# Fitting an antibody Fv to a DM2 domain-containing protein

This site on a DM2 domain-containing protein posed a mixed chemical problem. Methionine, tryptophan, proline and valine offered greasy surface on its helices, but lay among arginines, lysines and glutamates. A binder had to cover the nonpolar parts without stranding the charges beside them. All structures and binding effects described here were computed, and none was measured.

Target sequence: MKPLPVSPALKKFVGAPEVSRPEAVKKIWDHIKSNNLQNPANKREIRCDDKLKSIFDGKETVGMMEIAELKACGILDKENSHI

Starting Fv: VH: EVQLVQSGAEVKKPGESLKISCKASGYTFTSHSMGWVRQMPGKGLEWMGIIWPRDSDTRYSPSFQGQVTISADKSISTAYLQWSSLKASDTAMYYCARYKNLAPPSFYWGQGTLVTVSS VL: DIQMTQSPSSLSASVGDRVTITCQASQDDLSFLNWYQQKPGKAPKLLIYDASKLQTGVPSRFSGSGSGTDFTLTISSLQPEDIATYYCQQIDIFAIVTFGQGTKVEIK

Backbone model:
Amino acid sequence: MKPLPVSPALKKFVGAPEVSRPEAVKKIWDHIKSNNLQNPANKREIRCDDKLKSIFDGKETVGMMEIAELKACGILDKENSHI
Amino acid sequence: EVQLVQSGAEVKKPGESLKISCKASGYTFTSHSMGWVRQMPGKGLEWMGIIWPRDSDTRYSPSFQGQVTISADKSISTAYLQWSSLKASDTAMYYCARYKNLAPPSFYWGQGTLVTVSS
Amino acid sequence: DIQMTQSPSSLSASVGDRVTITCQASQDDLSFLNWYQQKPGKAPKLLIYDASKLQTGVPSRFSGSGSGTDFTLTISSLQPEDIATYYCQQIDIFAIVTFGQGTKVEIK
């Protein structure tokens, strides 16, 4: 998978200016699991801590598919290279 | 209301190129991925691959890597499936599908595009 | 790649019979498992989502069970309108989709 430019928030979270989508998703899930952020009643619903809120536009919760889409994380469009 | 409207049926000969489309409406096109599914006559559903239109990131199922091109045009909210040289074995129904981002996940499906490739 | 194996590939049963279809995933990843019904000439229709939850408008004779790698779709009393092909489907944390091979259900 090719690395892509990332938003400032995602850059801070992953520690790199570029990351592939699978790598970003994996790092987010490693963080979720190591911090027990899954809702016990629905393991596909994530209770955001401050780090996740910074990459998910302040949301209190995110779903598994929202993470896979990375729509709030800001993987930058190749055509919108405004960084 | 989310709608996925696919281009019409195609009848082609082996070796010809083809690009079929899936026009999305009722949502922000760049906020969701779009997948493609093949169903050969009398056969099961096969996931072909996915595109994230926001950044044009594309992933293919191994069976389809190098066999088709998935692309999108954000300016007209349209995803594409493209062959450079069709084979008779490409005869199938092709669906576009968008994830719902509500729990639980499911899909919005296009109506399908029948592609027939025969001599 | 995660593989989904359905059993049986086809079955024939009488109206009123209890029908059981199984689906086995090659890995136990955090994912959603769905069941679809497809009738000839029509797009697939969602029956069961998240292994066991009944989609709105689906008759209560359909049920799903299982977890991990082993899942079951049950039709408690087969009806003539249940003639179709049934598919399990998995979606993983990377948004990768896998379908089972399908199970064709017919009436004797």
């Amino acid at each position: 998978m090719k690395p892509l430019p990332v938003s400032p928030a995602l850059k801070k979270f992953v520690g790199a200016p570029e990351v592939s989508r699978p790598e970003a998703v994996k790092k987010i899930w490693d963080h979720i699991k190591s911090n027990n952020l899954q809702n016990p009643a629905n393991k596909r619903e994530i209770r955001c801590d401050d780090k996740l809120k910074s990459i998910f536009d302040g949301k209190e919760t995110v779903g598994m598919m929202e993470i896979a889409e990375l729509k709030a994380c800001g993987i930058l469009d190749k055509e919108n290279s405004h960084i | 209301e989310v709608q996925l409207v696919q281009s019409g049926a195609e009848v082609k000969k082996p070796g010809e190129s083809l690009k079929i489309s899936c026009k999305a409406s009722g949502y922000t096109f760049t906020s969701h991925s779009m997948g493609w599914v093949r169903q050969m006559p009398g056969k099961g559903l096969e996931w072909m691959g996915i595109i994230w239109p926001r950044d044009s990131d594309t992933r293919y199922s191994p069976s389809f890597q190098g066999q088709v091109t998935i692309s999108a045009d954000k300016s007209i909210s349209t995803a594409y499936l493209q062959w450079s040289s069709l084979k008779a074995s490409d005869t199938a129904m092709y669906y576009c599908a968008r994830y719902k981002n509500l729990a639980p996940p499911s899909f919005y499906w296009g109506q399908g595009t029948l592609v027939t490739v025969s001599s | 790649d995660i593989q989904m194996t359905q059993s049986p590939s086809s079955l024939s049963a009488s109206v009123g019979d209890r029908v059981t279809i199984t689906c086995q995933a090659s890995q136990d990843d955090l994912s959603f498992l769905n069941w679809y019904q497809q009738k000839p000439g029509k797009a697939p229709k969602l029956l069961i989502y998240d292994a066991s939850k009944l989609q709105t408008g689906v008759p209560s004779r359909f049920s799903g069970s299982g977890s991990g790698t082993d899942f079951t779709l049950t039709i408690s009393s087969l009806q003539p309108e249940d003639i179709a092909t049934y598919y399990c489907q998995q979606i993983d944390i990377f948004a990768i989709v896998t379908f089972g091979q399908g199970t064709k259900v017919e009436i004797k």

HC and LC denote the antibody's heavy and light chains, numbered sequentially along each chain rather than by an antibody scheme. In the starting model, the HC met target Arg21, Met65 and Glu69, while the LC covered target Pro22, Val25, Trp29, Arg44, Met64 and Met65. Each round modified, and was compared with, the reference, meaning the most favorable design up to that point.

## Round 1: HC S33A and LC I93F

HC Ser33, in CDR-H1, hydrogen-bonded to target Glu69 through its backbone and side chain. LC Ile93, in CDR-L3, rested against target Trp29 and Met64.

Together, the substitutions were predicted to destabilize the complex severely, and both were dropped. No reliable binding geometry emerged. Alanine removed a hydroxyl and phenylalanine added bulk, but this round alone could not separate their effects.

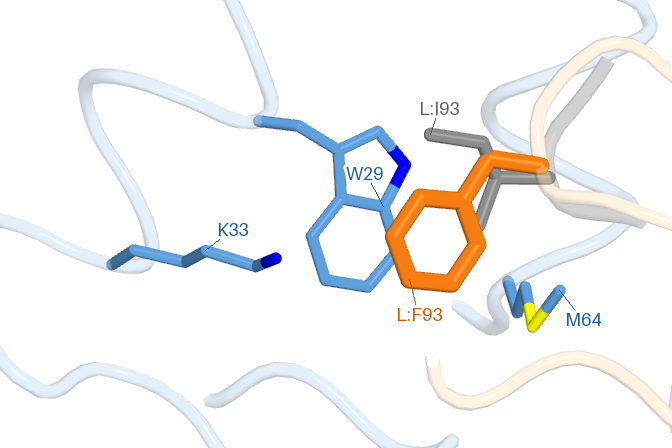
LC I93F near target Trp29, Lys33 and Met64, with the old side chain in gray, the new one in orange and target residues in blue. Throughout, dashed lines are the polar contacts of just the one model drawn; the text follows the consensus of the predictions, so the two can differ.

## Round 2: LC I93F

Here the same replacement of LC Ile93, beside target Trp29 and Met64, was made alone.

It was predicted to destabilize the complex, though less than the pair had. Phenylalanine kept both neighbors, but HC Arg59 lost target Pro22, and HC Lys74 lost its salt bridge to target Glu79. The ring probably fitted less well than compact isoleucine. The milder outcome also implied that HC S33A had added to the earlier penalty.

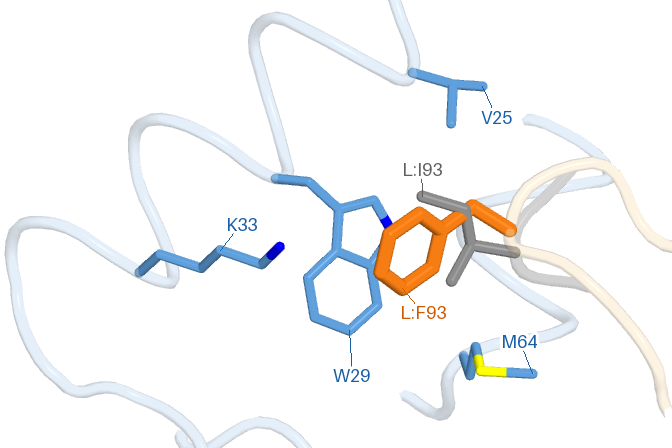
LC I93F with target Val25, Trp29, Lys33 and Met64.

## Round 3: LC I93D

Aspartate replaced the LC isoleucine that lay against target Trp29 and Met64.

A large destabilization was predicted, with no dependable placement of the antibody. A carboxylate pressed against these nonpolar side chains would give up water without compensation, which likely explained the cost. The starting design remained the reference.

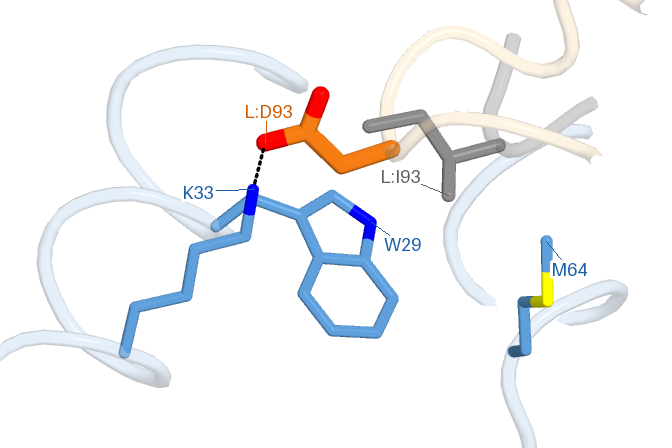
LC I93D beside target Trp29, Lys33 and Met64.

## Round 4: LC F94Y

LC Phe94, also in CDR-L3, covered the helical target residues Pro22 and Val25.

Tyrosine was predicted to stabilize the complex, and this variant became the reference. The ring kept its neighbors and also reached target Lys26, although the HC Lys74 salt bridge to target Glu79 disappeared. A hydroxyl-tipped ring plausibly suited a nonpolar patch with a charged rim, but no new hydrogen bond was identified.

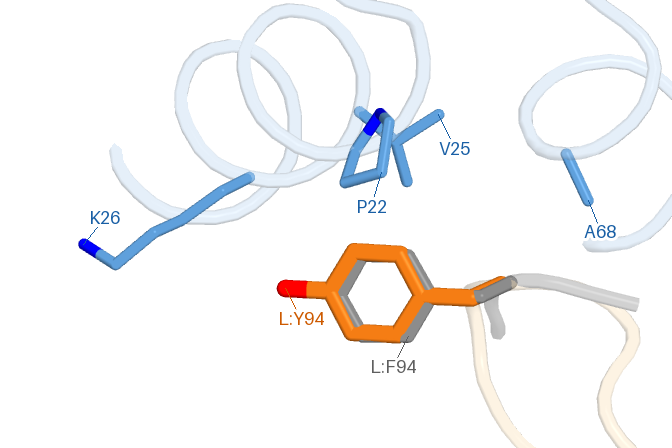
LC F94Y with target Pro22, Val25, Lys26 and Ala68.

## Round 5: HC S33F and HC Y99K

HC Ser33 hydrogen-bonded to target Glu69, while HC Tyr99, in CDR-H3, leaned on target Met65.

The pair was predicted to destabilize the complex greatly and was discarded. The modelled arrangement was too uncertain to interpret. Replacing a small hydrogen-bond donor with a ring could have hurt, as could putting a charge against methionine.

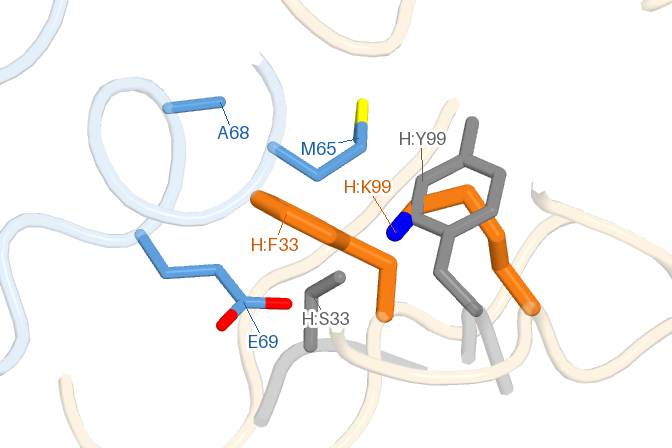
HC Y99K and HC S33F around target Met65, Ala68 and Glu69.

## Round 6: LC A95L

In the reference, LC Ala95 of CDR-L3 contacted target Met65.

Predicted stability was essentially unchanged with leucine, so alanine stayed. The longer side chain also reached target Ala68 and Glu69, but the antibody moved and LC Leu30 lost target Lys33. The added contact may simply have been offset by that rearrangement.

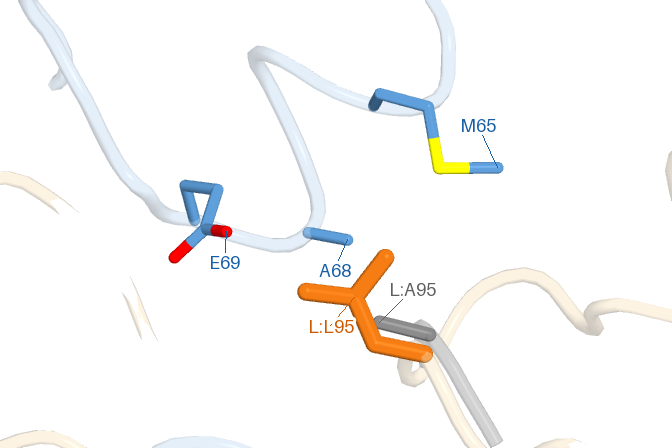
LC A95L next to target Met65, Ala68 and Glu69.

## Round 7: LC F32K

LC Phe32, in CDR-L1, lay against target Lys43, Arg44 and Met64, where a basic loop met a helix.

Lysine was predicted to destabilize the complex sharply and was not kept. The calculation gave no trustworthy bound structure. The substitution removed a broad aromatic face and put positive charge beside a lysine and an arginine, both plausible penalties.

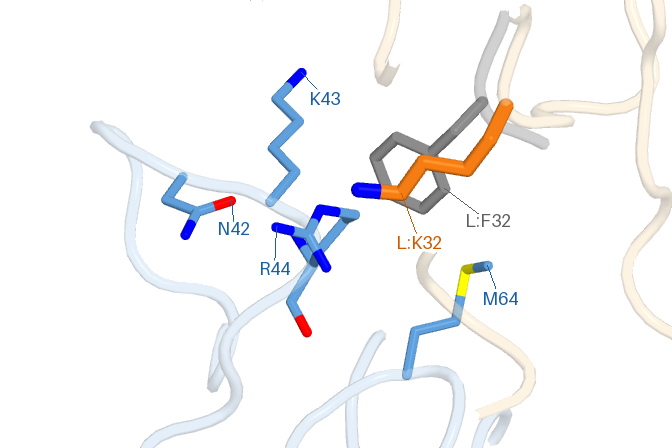
LC F32K laid onto the earlier design's pose, with target Asn42, Lys43, Arg44 and Met64.

## Round 8: LC A95G

Glycine removed the methyl group of LC Ala95, the neighbor of target Met65.

This had no clear effect on predicted stability, and the reference stood. Glycine only grazed target Met65 and Ala68. Elsewhere, HC Asp55 gained target Leu4 and LC Leu30 lost target Lys33. With leucine also neutral, side-chain size appeared to matter little here.

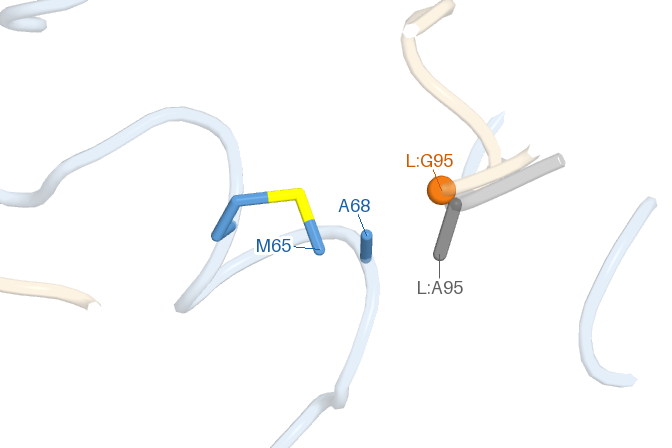
LC A95G near target Met65 and Ala68.

## Round 9: LC K53N

LC Lys53, in CDR-L2, made only glancing contact with target Ala41 and Asn42.

The complex was predicted to be about equally stable with asparagine, which was not carried forward. The shorter, neutral side chain had no persistent target partner, suggesting that this position was peripheral.

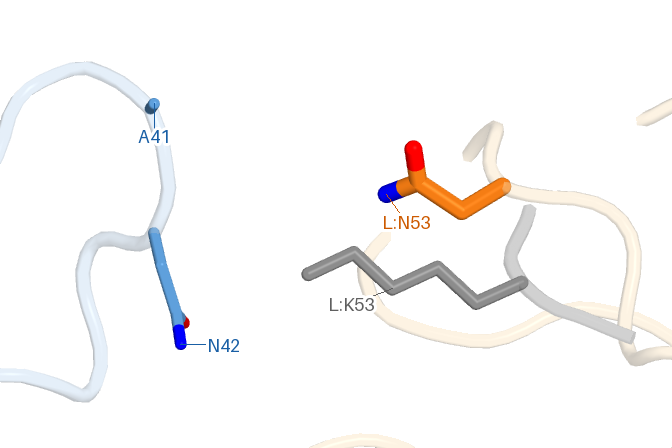
LC K53N with target Ala41 and Asn42.

## Round 10: HC R59G

HC Arg59, in CDR-H2, rested against target Pro22.

Removing its side chain was predicted neither to stabilize nor to destabilize the complex appreciably, and arginine was retained. Glycine just brushed target Met1, while HC Asp55 picked up target Leu4. The proline contact apparently contributed little or was readily compensated.

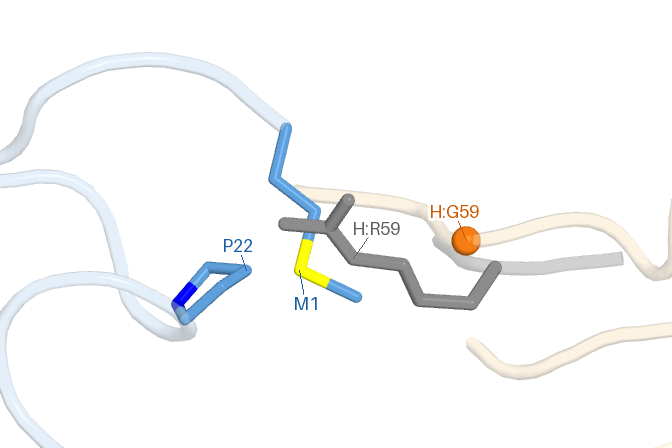
HC R59G near target Met1 and Pro22.

## Round 11: LC I93M

In the current reference, LC Ile93 touched target Val25 and Trp29.

Methionine was predicted to destabilize the complex, leaving the reference unchanged. It kept target Trp29 but lost Val25, and a new hydrogen bond from HC Arg54 to the backbone of target Ile75 did not make up the difference. Since phenylalanine had also fared worse, this spot seemed to require isoleucine's compact, branched shape as well as its hydrophobicity.

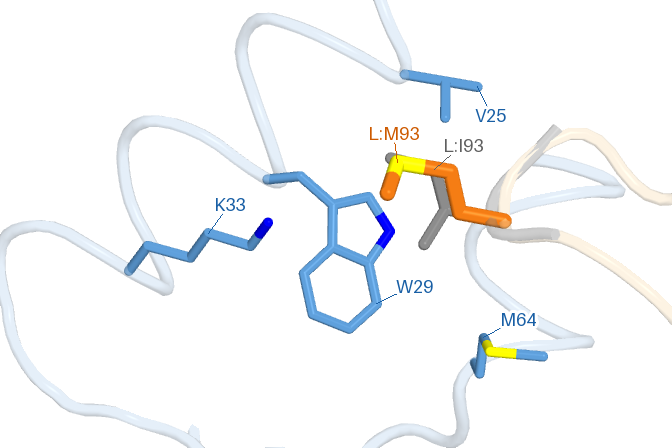
LC I93M among target Val25, Trp29, Lys33 and Met64.

## Round 12: HC P105Y and LC Y94F

HC Pro105, in CDR-H3, contacted target Arg44, and LC Tyr94 covered target Pro22, Val25 and Lys26.

The prediction was that this combination would destabilize the complex, so neither substitution was kept. HC Tyr105 only skimmed target Arg44. LC Phe94 lost target Lys26 but formed a backbone hydrogen bond to target Arg21.

As the antibody repositioned, HC Pro104 gained target Arg44 and Met64, while HC Trp52 lost target Arg21. Target Glu69 lost its hydrogen bonds with HC Ser33 and came close to the like-charged HC Asp55, a probable cost. Reversing round 4 may have contributed, but the effect of HC P105Y was not isolated.

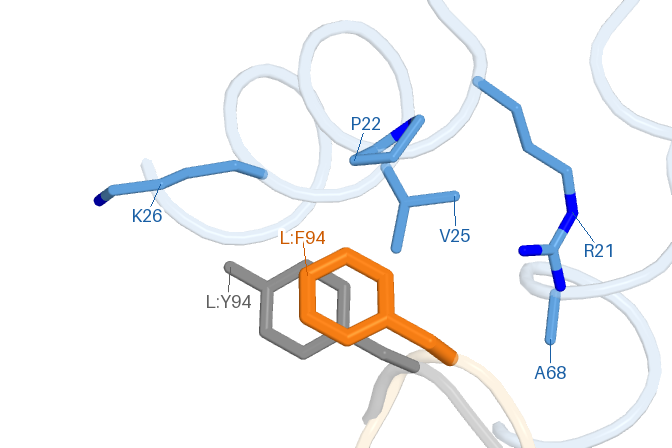
LC Y94F with target Arg21, Pro22, Val25, Lys26 and Ala68.

## Round 13: LC F32Y

This substitution added a hydroxyl to LC Phe32, whose ring met target Lys43, Arg44 and Met64.

It was predicted to stabilize the complex and joined LC F94Y in the reference. With the antibody seated differently, tyrosine contacted target Arg44, Met64 and Met65. HC Leu102 gained target Met65 and Glu66, and HC Asp55 gained target Leu4. In exchange, HC Pro105 lost target Arg44, LC Leu30 lost target Lys33, and LC Ile93 lost target Val25.

Unlike lysine, tyrosine preserved an uncharged aromatic face. Better coverage of the methionines may have supplied the benefit, though so broad a rearrangement left the cause uncertain.

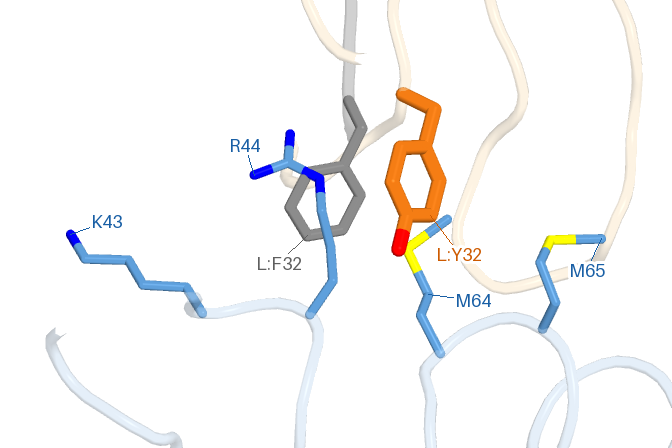
LC F32Y against target Lys43, Arg44, Met64 and Met65.

## Round 14: LC D92S and LC Y94R

LC Asp92, in CDR-L3, lightly touched target Met64, while LC Tyr94 now covered target Pro22 and Val25.

Strong destabilization was predicted, and the pair was set aside. No credible bound orientation was found. Arginine in place of a ring, near target Arg21 and Lys26, was a reasonable suspect, but losing the aspartate could also have mattered.

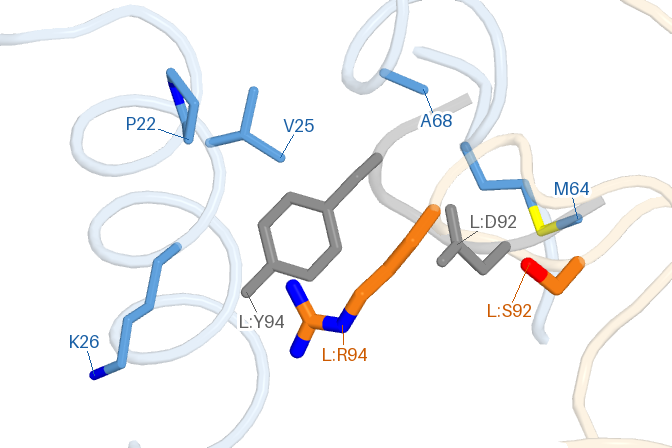
LC Y94R and LC D92S with target Pro22, Val25, Lys26, Met64 and Ala68.

## Round 15: HC S33K

Lysine replaced HC Ser33, the small hydrogen-bonding partner of target Glu69.

The substitution was predicted to destabilize the complex, so serine stayed. Lysine did form a salt bridge with target Glu69, and HC Asp55 formed another with target Lys71. However, the antibody was displaced: HC Trp52 lost both target Arg21 and its hydrogen bond to target Glu69, HC Asp55 lost target Leu4, and HC Arg59 came against the like-charged target Arg21. Complementary charge apparently could not replace serine's short-range hydrogen-bonding geometry.

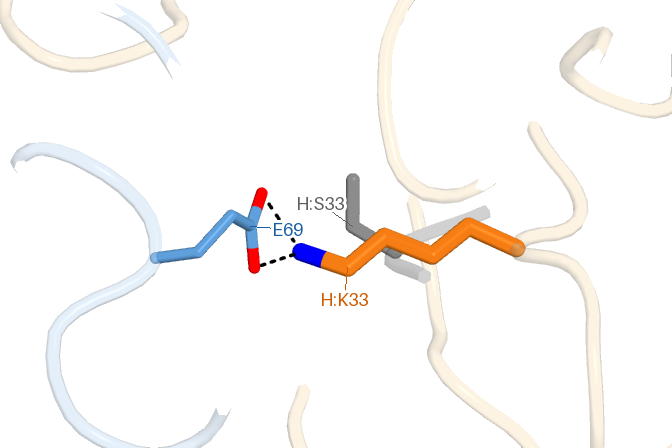
HC S33K facing target Glu69.

## Round 16: HC S56L and LC S31R

HC Ser56, in CDR-H2, made marginal contact with target Lys2. LC Ser31, in CDR-L1, hydrogen-bonded through its backbone to target Arg44.

Jointly they were predicted to stabilize the complex, and both entered the reference. HC Leu56 only grazed target Lys78, LC Arg31 preserved the backbone hydrogen bond, and HC Leu102 gained target Glu69. These modest differences did not clearly explain the gain, and neither substitution could be credited individually.

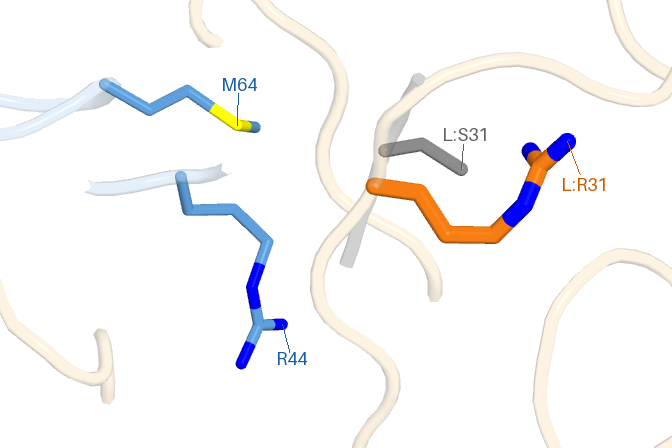
LC S31R beside target Arg44 and Met64.

## What this target wants from a binder

The best design overall carried HC S56L with LC S31R, F32Y and F94Y. Its complex was predicted to be far more stable than the starting one, with a confidently modelled interface.

Final Fv: VH: EVQLVQSGAEVKKPGESLKISCKASGYTFTSHSMGWVRQMPGKGLEWMGIIWPRDLDTRYSPSFQGQVTISADKSISTAYLQWSSLKASDTAMYYCARYKNLAPPSFYWGQGTLVTVSS VL: DIQMTQSPSSLSASVGDRVTITCQASQDDLRYLNWYQQKPGKAPKLLIYDASKLQTGVPSRFSGSGSGTDFTLTISSLQPEDIATYYCQQIDIYAIVTFGQGTKVEIK

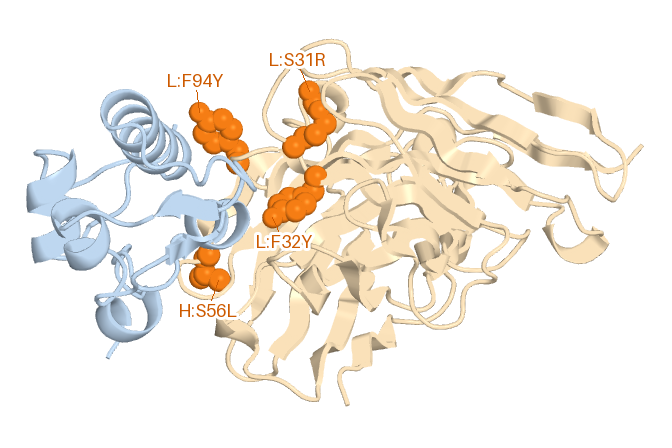
The whole final complex, with the target in pale blue, the binder in pale orange and side chains that differ from the start as orange spheres.

The predictions favored shape-matched LC side chains over the nonpolar surface: branched Ile93 against target Trp29 and Met64, Tyr94 over target Pro22 and Val25, and Tyr32 across target Arg44, Met64 and Met65. On the polar side, they favored small, hydrogen-bonding HC Ser33 at target Glu69, alongside HC Trp52.

The final model also paired HC Asp55 and Asp57 with target Arg21, and LC Asp50 with target Arg44, while HC Tyr99 and Leu102 covered target Met65. None of these was tested individually. LC positions 53 and 95 and HC position 59 tolerated the substitutions tried, without predicted benefit.

The predictions argued against lysine at LC position 32, against aspartate, a ring or a flexible chain at LC position 93, and against trading HC Ser33 for a longer side chain, even one that gained a salt bridge.